# A nanobody on the helices of the Uup C-terminal domain

The starting design is a 125-residue nanobody that lays its three binding loops, CDR1, CDR2 and CDR3, across a helical surface. Its target is an ABC transporter Uup C-terminal domain-containing protein from Anaerolineae. All structures and outcomes here are computed, and none has been confirmed by experiment.

Target sequence: MADKSSDSYDKVRLYRELVLKYEEIDAEIDALIMAVSGAPDKLSSTERDRYRELARRRDELQNEMRWLEQQLMGEDDPDKTE

Starting nanobody: QVQLVESGGGSVQAGGSLRLSCAASGYTFLILRMGWFRQAPGKEREGVAALATGSGRTYYADSVKGRFTVSLDNAKNTVYLQMNSLKPEDTALYYCAAQVLSGYGYLRPDGYDYWGQGTQVTVSA

The two are predicted to dock like this:
Amino acid sequence: MADKSSDSYDKVRLYRELVLKYEEIDAEIDALIMAVSGAPDKLSSTERDRYRELARRRDELQNEMRWLEQQLMGEDDPDKTE
Amino acid sequence: QVQLVESGGGSVQAGGSLRLSCAASGYTFLILRMGWFRQAPGKEREGVAALATGSGRTYYADSVKGRFTVSLDNAKNTVYLQMNSLKPEDTALYYCAAQVLSGYGYLRPDGYDYWGQGTQVTVSA
Repeated sequence: MADKSSDSYDKVRLYRELVLKYEEIDAEIDALIMAVSGAPDKLSSTERDRYRELARRRDELQNEMRWLEQQLMGEDDPDKTE
Repeated sequence: QVQLVESGGGSVQAGGSLRLSCAASGYTFLILRMGWFRQAPGKEREGVAALATGSGRTYYADSVKGRFTVSLDNAKNTVYLQMNSLKPEDTALYYCAAQVLSGYGYLRPDGYDYWGQGTQVTVSA
């Protein structure tokens, strides 16, 4: 059996830490897009690879955040009751 | 699982100021962004200002930059919209909105999951 319920408070704390990391990656993506949209002919394979890496890391954070959300919300099961 | 309650709307003459408040309750830890939107008669709902709840970063529509300020009081789970130098074209029903996990932009209504009932702002010439 998995450990109980001190997990819920730890999961909320982890969720908020992930929000900060998500926002940091979003800011890096925004900075890269700014450079690309200002000079389309400056798009390099290196810049494209960096964008893909940042997007992948953001997707990984989103997946972990969704998992935590499901754990925290699914414990109440509010959508299934109705 | 998030409730939003706006307050602070009203009538003011052009050049005046108002401060809107939006109190969030429920599972507030899920909120990634808080936003203010407005809808005038005959127009689509448009984004006005938004705030990332982690970093506090803010975003503004071009039409309100320099006049409106969004801020967050974490202790009260309340976001504010300070509206200065109001113009008649700012007249609208103003909504508070909260975005949980989403891939959409900060000022797009279709990216927000929870909405308040709205508070009317009327700016007379």

Numbering runs sequentially along each chain, without an antibody scheme. In CDR1, F29, L30 and L32 cover a largely nonpolar patch that includes target Y15, V19, M65 and M73, while binder R33 forms a salt bridge with target D26. In CDR2, G54 and S55 hydrogen-bond to target E23. CDR3 rests L101 on target Q62, M65 and R66, and the backbone of its S102 bonds to target Y22.

Each variant is made from the baseline, the best design so far, and compared with it.

## CDR2 and CDR3 around the acidic helix face

For R to Q at position 57, predicted binding to the target is lower. Binder R57 only grazes target A27, and the variant cannot be placed reliably. Losing a positive charge near an acidic surface may matter, but the contacts do not explain the result.

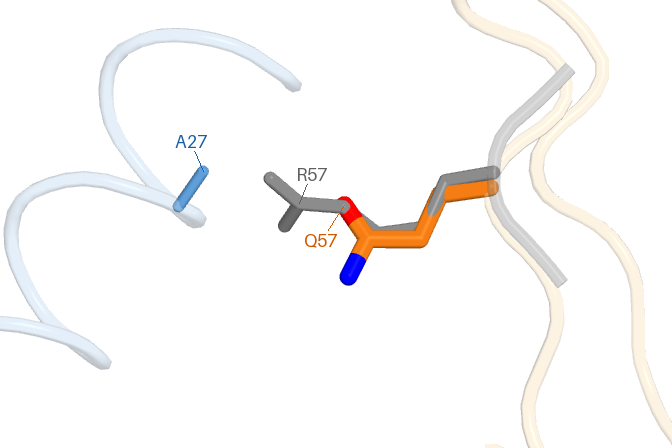
R to Q at position 57 beside target A27, with the old side chain in gray, the new one in orange and the target in blue. Only one of the repeated predictions is pictured each time, with dashes for its possible hydrogen bonds; some don't hold up in repeat predictions, and the text doesn't count them.

Modelling suggests that Q to H at position 99, together with Y to I at position 106, hinders recognition of the target. In the baseline, binder Q99 has no steady partner and Y106 just reaches target D26. The variant has no dependable pose, and the effects of the two replacements cannot be separated.

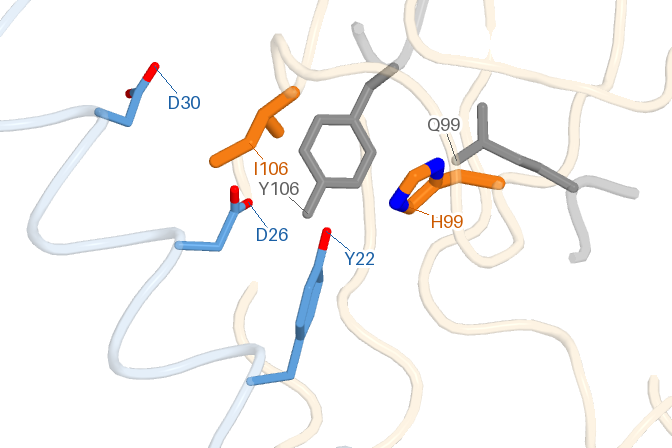
Q to H at position 99 and Y to I at position 106, with target Y22, D26 and D30.

With G to D at position 54, computed affinity declines relative to the baseline. The glycine backbone hydrogen-bonds to target E23, so aspartate would bring bulk and negative charge close to a carboxylate. Repulsion is plausible, although the new complex is too uncertain to show it.

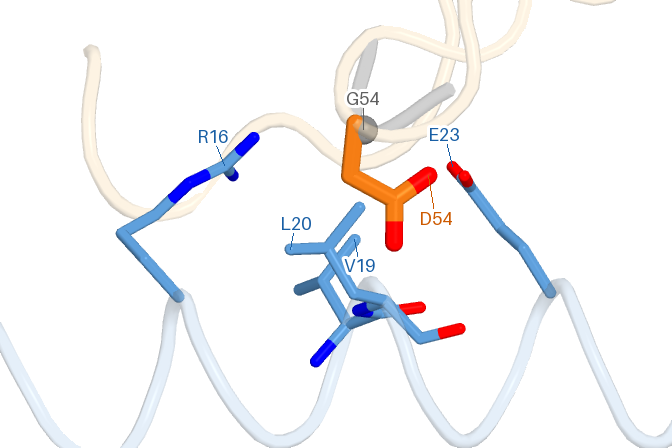
G to D at position 54, laid onto the baseline pose near target R16, V19, L20 and E23.

Once L to N at position 101 and Y to I at position 106 are introduced, the nanobody is predicted to bind more loosely. The pair removes a leucine that lies against target Q62, M65 and R66 and a ring at the edge of target D26. No clear pose emerges, and either replacement could be responsible.

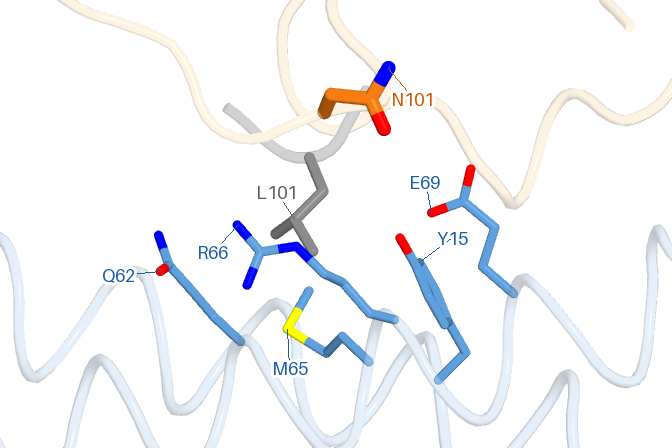
L to N at position 101, laid onto the baseline pose among target Y15, Q62, M65, R66 and E69.

## CDR1 and the nonpolar patch

For Y to H at position 27 with L to Q at position 32, the affinity forecast is a decline from the baseline. Binder Y27 touches target M73 and bonds to target D76, while binder L32 sits on target V19 and M65. The variant's placement is unresolved, but a polar amide would probably suit that greasy surface less well than leucine does.

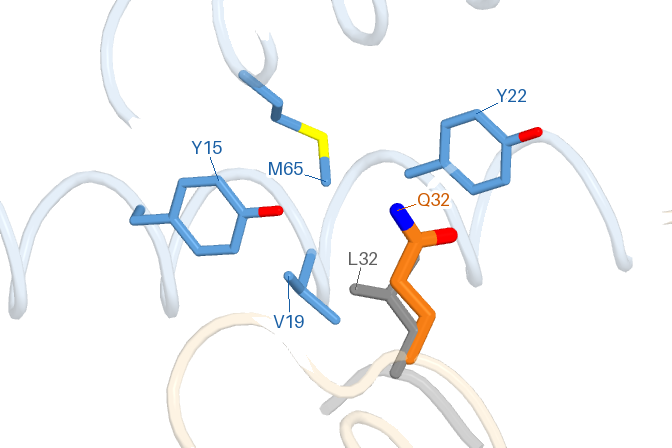
L to Q at position 32, with target Y15, V19, Y22 and M65.

Given F to L at position 29 and L to I at position 101, modelled binding drops. The ring of binder F29 spans target V12, Y15 and L72. Leucine offers less surface there, and isoleucine at 101 branches closer to the backbone. Both replacements keep their nonpolar character, so shape may be the difficulty, though there is no trustworthy pose to confirm it.

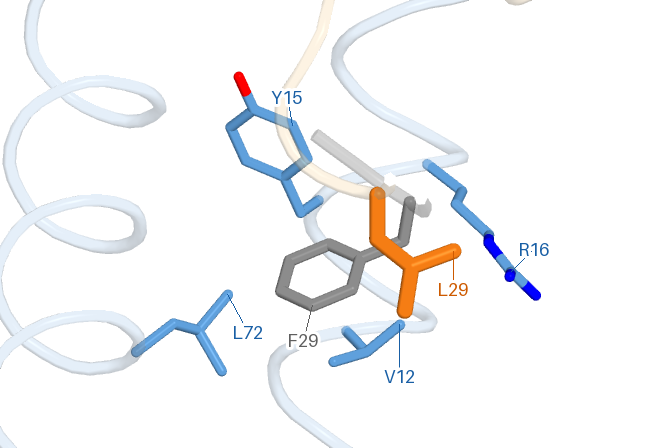
F to L at position 29, with target V12, Y15, R16 and L72.

## The rim and the neighbors of target Y22

For R to Y at position 57, expected binding is lower. Arginine's slight contact with target A27 gives way to an uncertain arrangement. Tyrosine and glutamine differ greatly in shape, yet both remove the positive charge, which is consistent with a longer-range electrostatic role for binder R57.

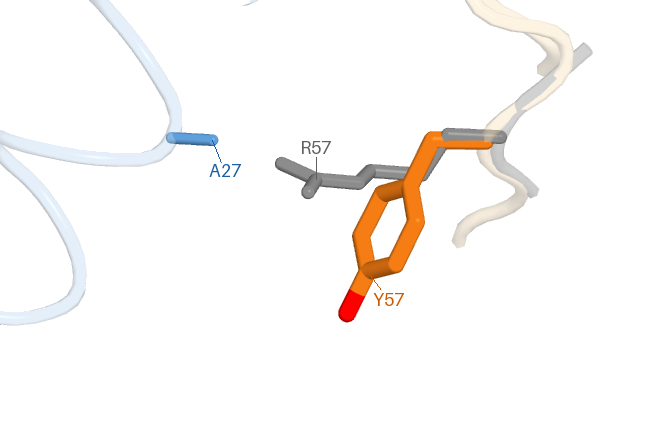
R to Y at position 57, laid onto the baseline pose beside target A27.

The calculations suggest that G to Q at position 103 leaves recognition about the same. Both residues merely brush target Q62, so there appears to be room for a side chain in this pose. Elsewhere, binder Y27 loses its hydrogen bond to target D76. The replacement is not carried forward.

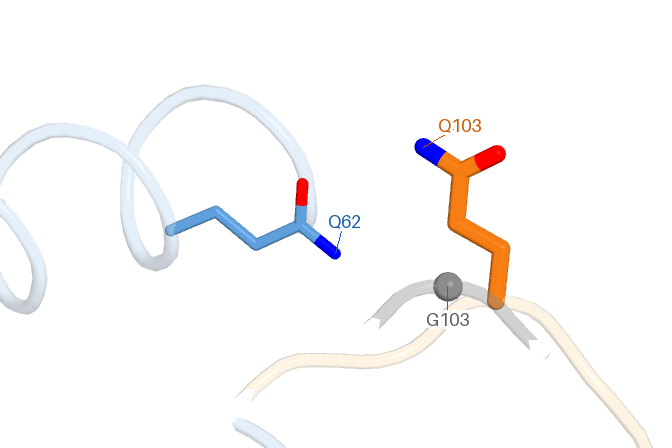
G to Q at position 103 beside target Q62.

With T to R at position 53 and S to M at position 102, affinity in silico falls below the baseline. Binder T53 hydrogen-bonds to target R16, so arginine could set two positive charges side by side. Methionine adds bulk where the binder's backbone meets target Y22. Without a reliable structure, both explanations remain inferences.

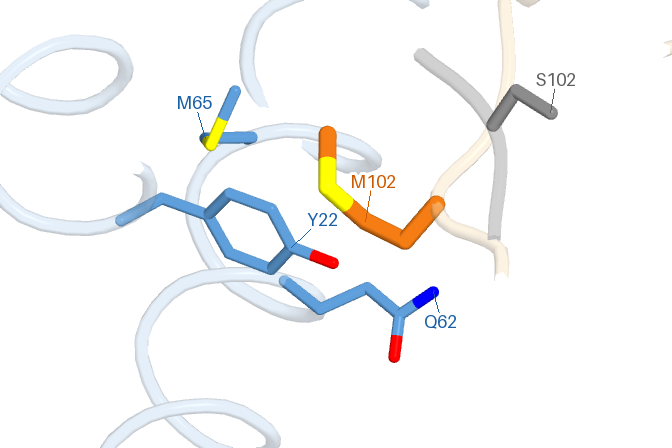
S to M at position 102, with target Y22, Q62 and M65.

Once it carries L to Y at position 32 and L to I at position 101, the nanobody is expected to hold the target more loosely. Both original leucines touch target M65. Reshaping them together may spoil that shared packing, but the variant's own contacts cannot be established.

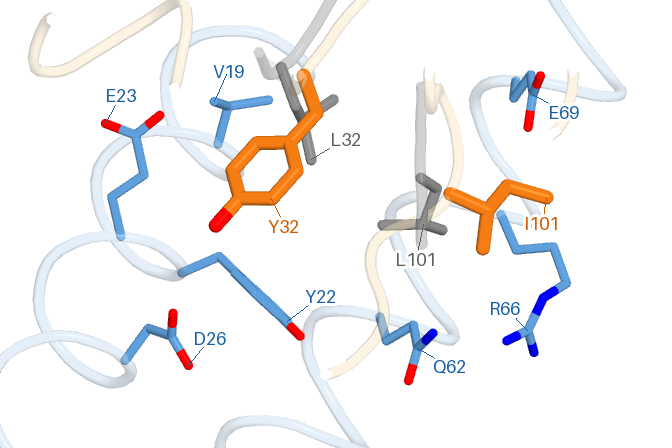
L to Y at position 32 and L to I at position 101, with target residues including V19, Y22, Q62 and R66.

For R to H at position 57 with S to Q at position 102, the affinity prediction is a step down from the baseline. Histidine is mostly neutral, so the charge near target A27 is again lost, and glutamine might disturb the backbone bond to target Y22. The pose is indeterminate, and the starting design remains the baseline.

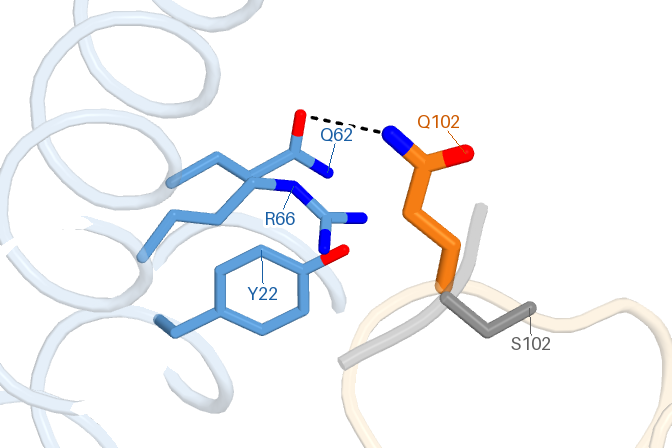
S to Q at position 102, with target Y22, Q62 and R66.

## CDR1 and CDR3 along target R58 to E69

Given L to S at position 30 and L to N at position 101, predicted binding rises. Binder L30 lies against target Y15, E69 and M73, whereas serine offers its hydroxyl to target E69 in a hydrogen bond. Binder N101 gives up leucine's packing and only skims target Y22, Q62 and R66.

The nanobody also shifts. Its Q99 now bonds to target Y22, its F29 reaches target E69, and its R33 comes near the like charge of target R58. CDR1 loses its hydrogen bond to target D76 and two backbone bonds to target R16. Since N101 also appears in an unfavorable pair, the gain may depend on S30 or on the new seating as a whole. Both replacements enter the baseline.

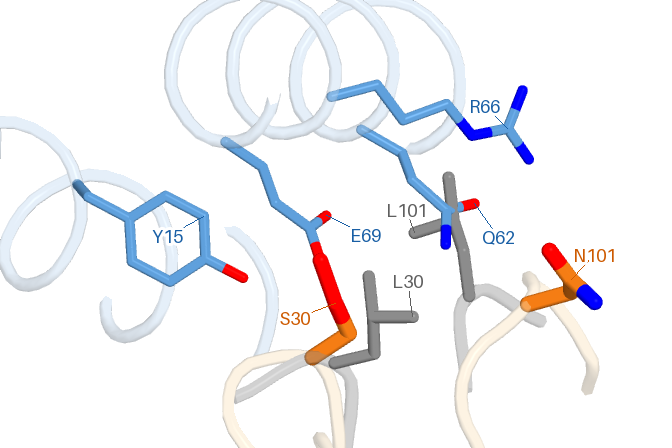
L to S at position 30 and L to N at position 101, with the old binder laid onto the new pose near target Y15, Q62, R66 and E69.

Modelling suggests that Q to H at position 99, combined with S to T at position 102, greatly enhances recognition. Histidine keeps the hydrogen bond to target Y22 and adds packing against it, as a polar ring can. Binder S102, which in the shifted pose bonds to target Q62, becomes a threonine in only faint contact with target R58.

Nearby, binder Y104 moves from target I33 onto target A55 and R58, binder R108 takes over target I33, and binder Y106 loses a hydrogen bond to target D26. The gain may come from this broader CDR3 packing, although neither replacement is isolated. H99 fares poorly in the starting design with a different partner, so context seems to matter. Both replacements are kept.

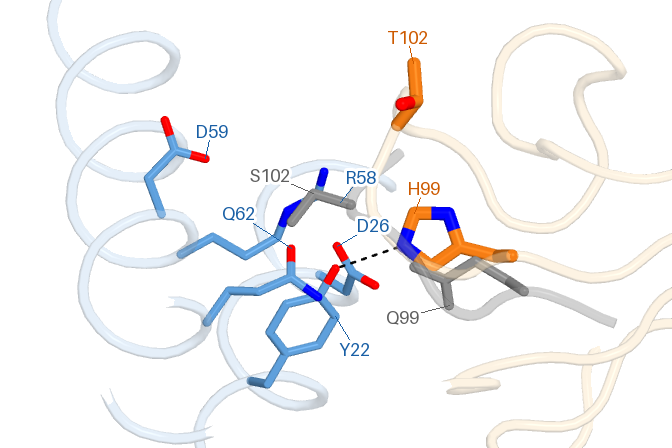
Q to H at position 99 and S to T at position 102, with target Y22, D26, R58, D59 and Q62.

## Side chains facing target V19 to D30

With L to Y at position 32 alone, computed affinity declines steeply relative to the baseline. Tyrosine retains leucine's contacts with target V19, Y22 and M65 and adds hydrogen bonds to target Y15 and E69, while binder F29 gains contact with target M73. These additions do not explain the loss. Fitting a larger ring and stripping water from its hydroxyl may cost more than the new bonds return.

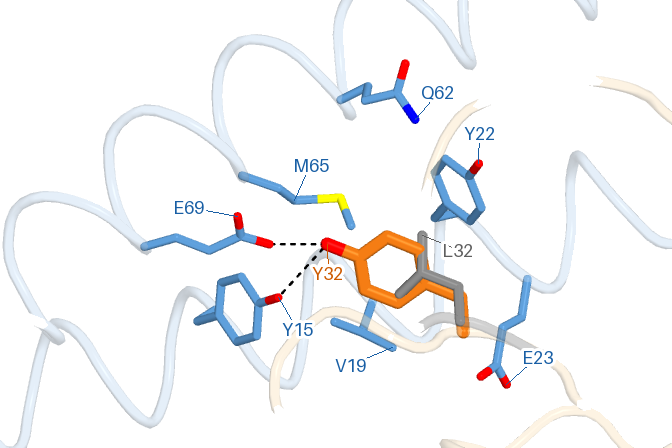
L to Y at position 32, with target residues including Y15, V19, Y22, M65 and E69.

Once L to W at position 32 and G to T at position 103 are made, the nanobody is predicted to bind far more loosely. No credible pose results. Tryptophan may overfill the leucine's site on target V19, Y22 and M65, and threonine may strain a glycine backbone that now bonds to target R58. The baseline keeps L32 and G103.

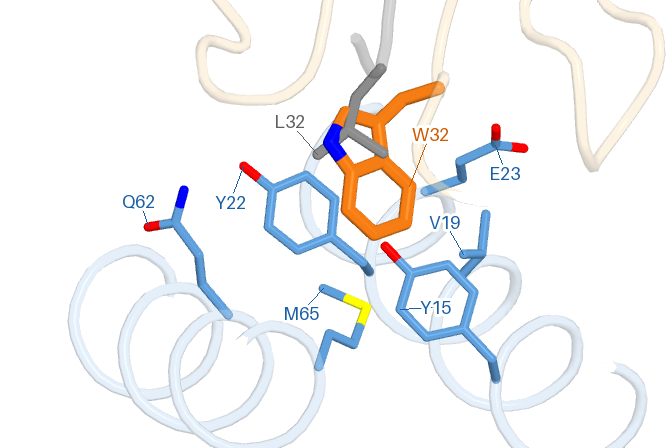
L to W at position 32, with target residues including Y15, V19, Y22 and M65.

For Y to I at position 106, predicted binding is higher. Tyrosine lies against target D26 and D30, while isoleucine settles on target A27 and D30 and preserves the backbone bond to the latter. A compact aliphatic group plausibly suits the alanine's methyl. Binder N101 also gains packing on target Q62, and binder L32 leaves target M65. This replacement belongs to two unfavorable pairs in the starting design, but here it helps on its own and is retained.

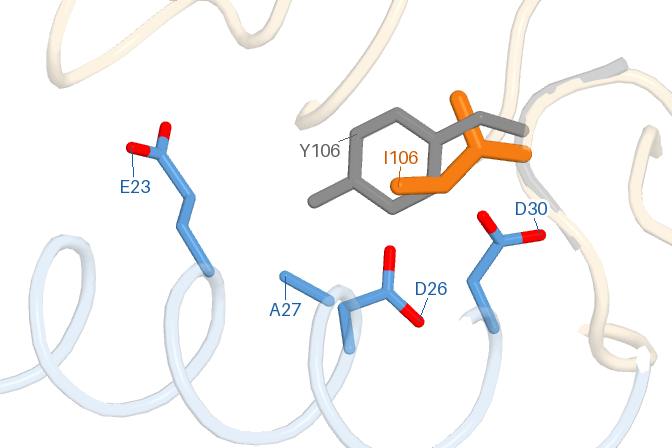
Y to I at position 106, with target E23, D26, A27 and D30.

## The assembled interface

The best design is this last variant, with a confidently modelled interface and predicted binding far better than at the start. It combines L to S at position 30, Q to H at position 99, L to N at position 101, S to T at position 102 and Y to I at position 106.

Final nanobody: QVQLVESGGGSVQAGGSLRLSCAASGYTFSILRMGWFRQAPGKEREGVAALATGSGRTYYADSVKGRFTVSLDNAKNTVYLQMNSLKPEDTALYYCAAHVNTGYGILRPDGYDYWGQGTQVTVSA

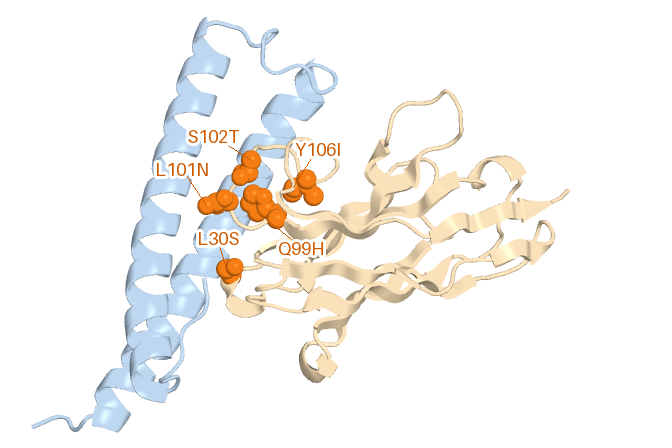
The final complex, with the target in pale blue, the binder in pale orange and the side chains that differ from the start as orange spheres.

The predictions favor a binder that meets the target's acids with polar partners: R33 for target D26, and G54 and S55 for target E23. Beside these, they favor an aromatic F29 on target Y15 and a moderately sized, nonpolar L32 on target V19 and Y22.

In CDR3, the preferred arrangement has a polar ring, H99, on target Y22, with backbone bonds from V100 to target Q62 and from N101 and G103 to target R58. The binder's aromatic Y104 covers target I29, Y51, A55 and R58, its compact I106 meets target A27 and D30, and its long R108 reaches target I33 and G38. Small polar residues at binder positions 30, 101 and 102 are supported only in the combinations tried.

The predictions argue against a large ring at binder position 32, an acid at 54 and, for less certain reasons, giving up arginine at 57. They favor side chains that suit the current pose over those that simply add contacts.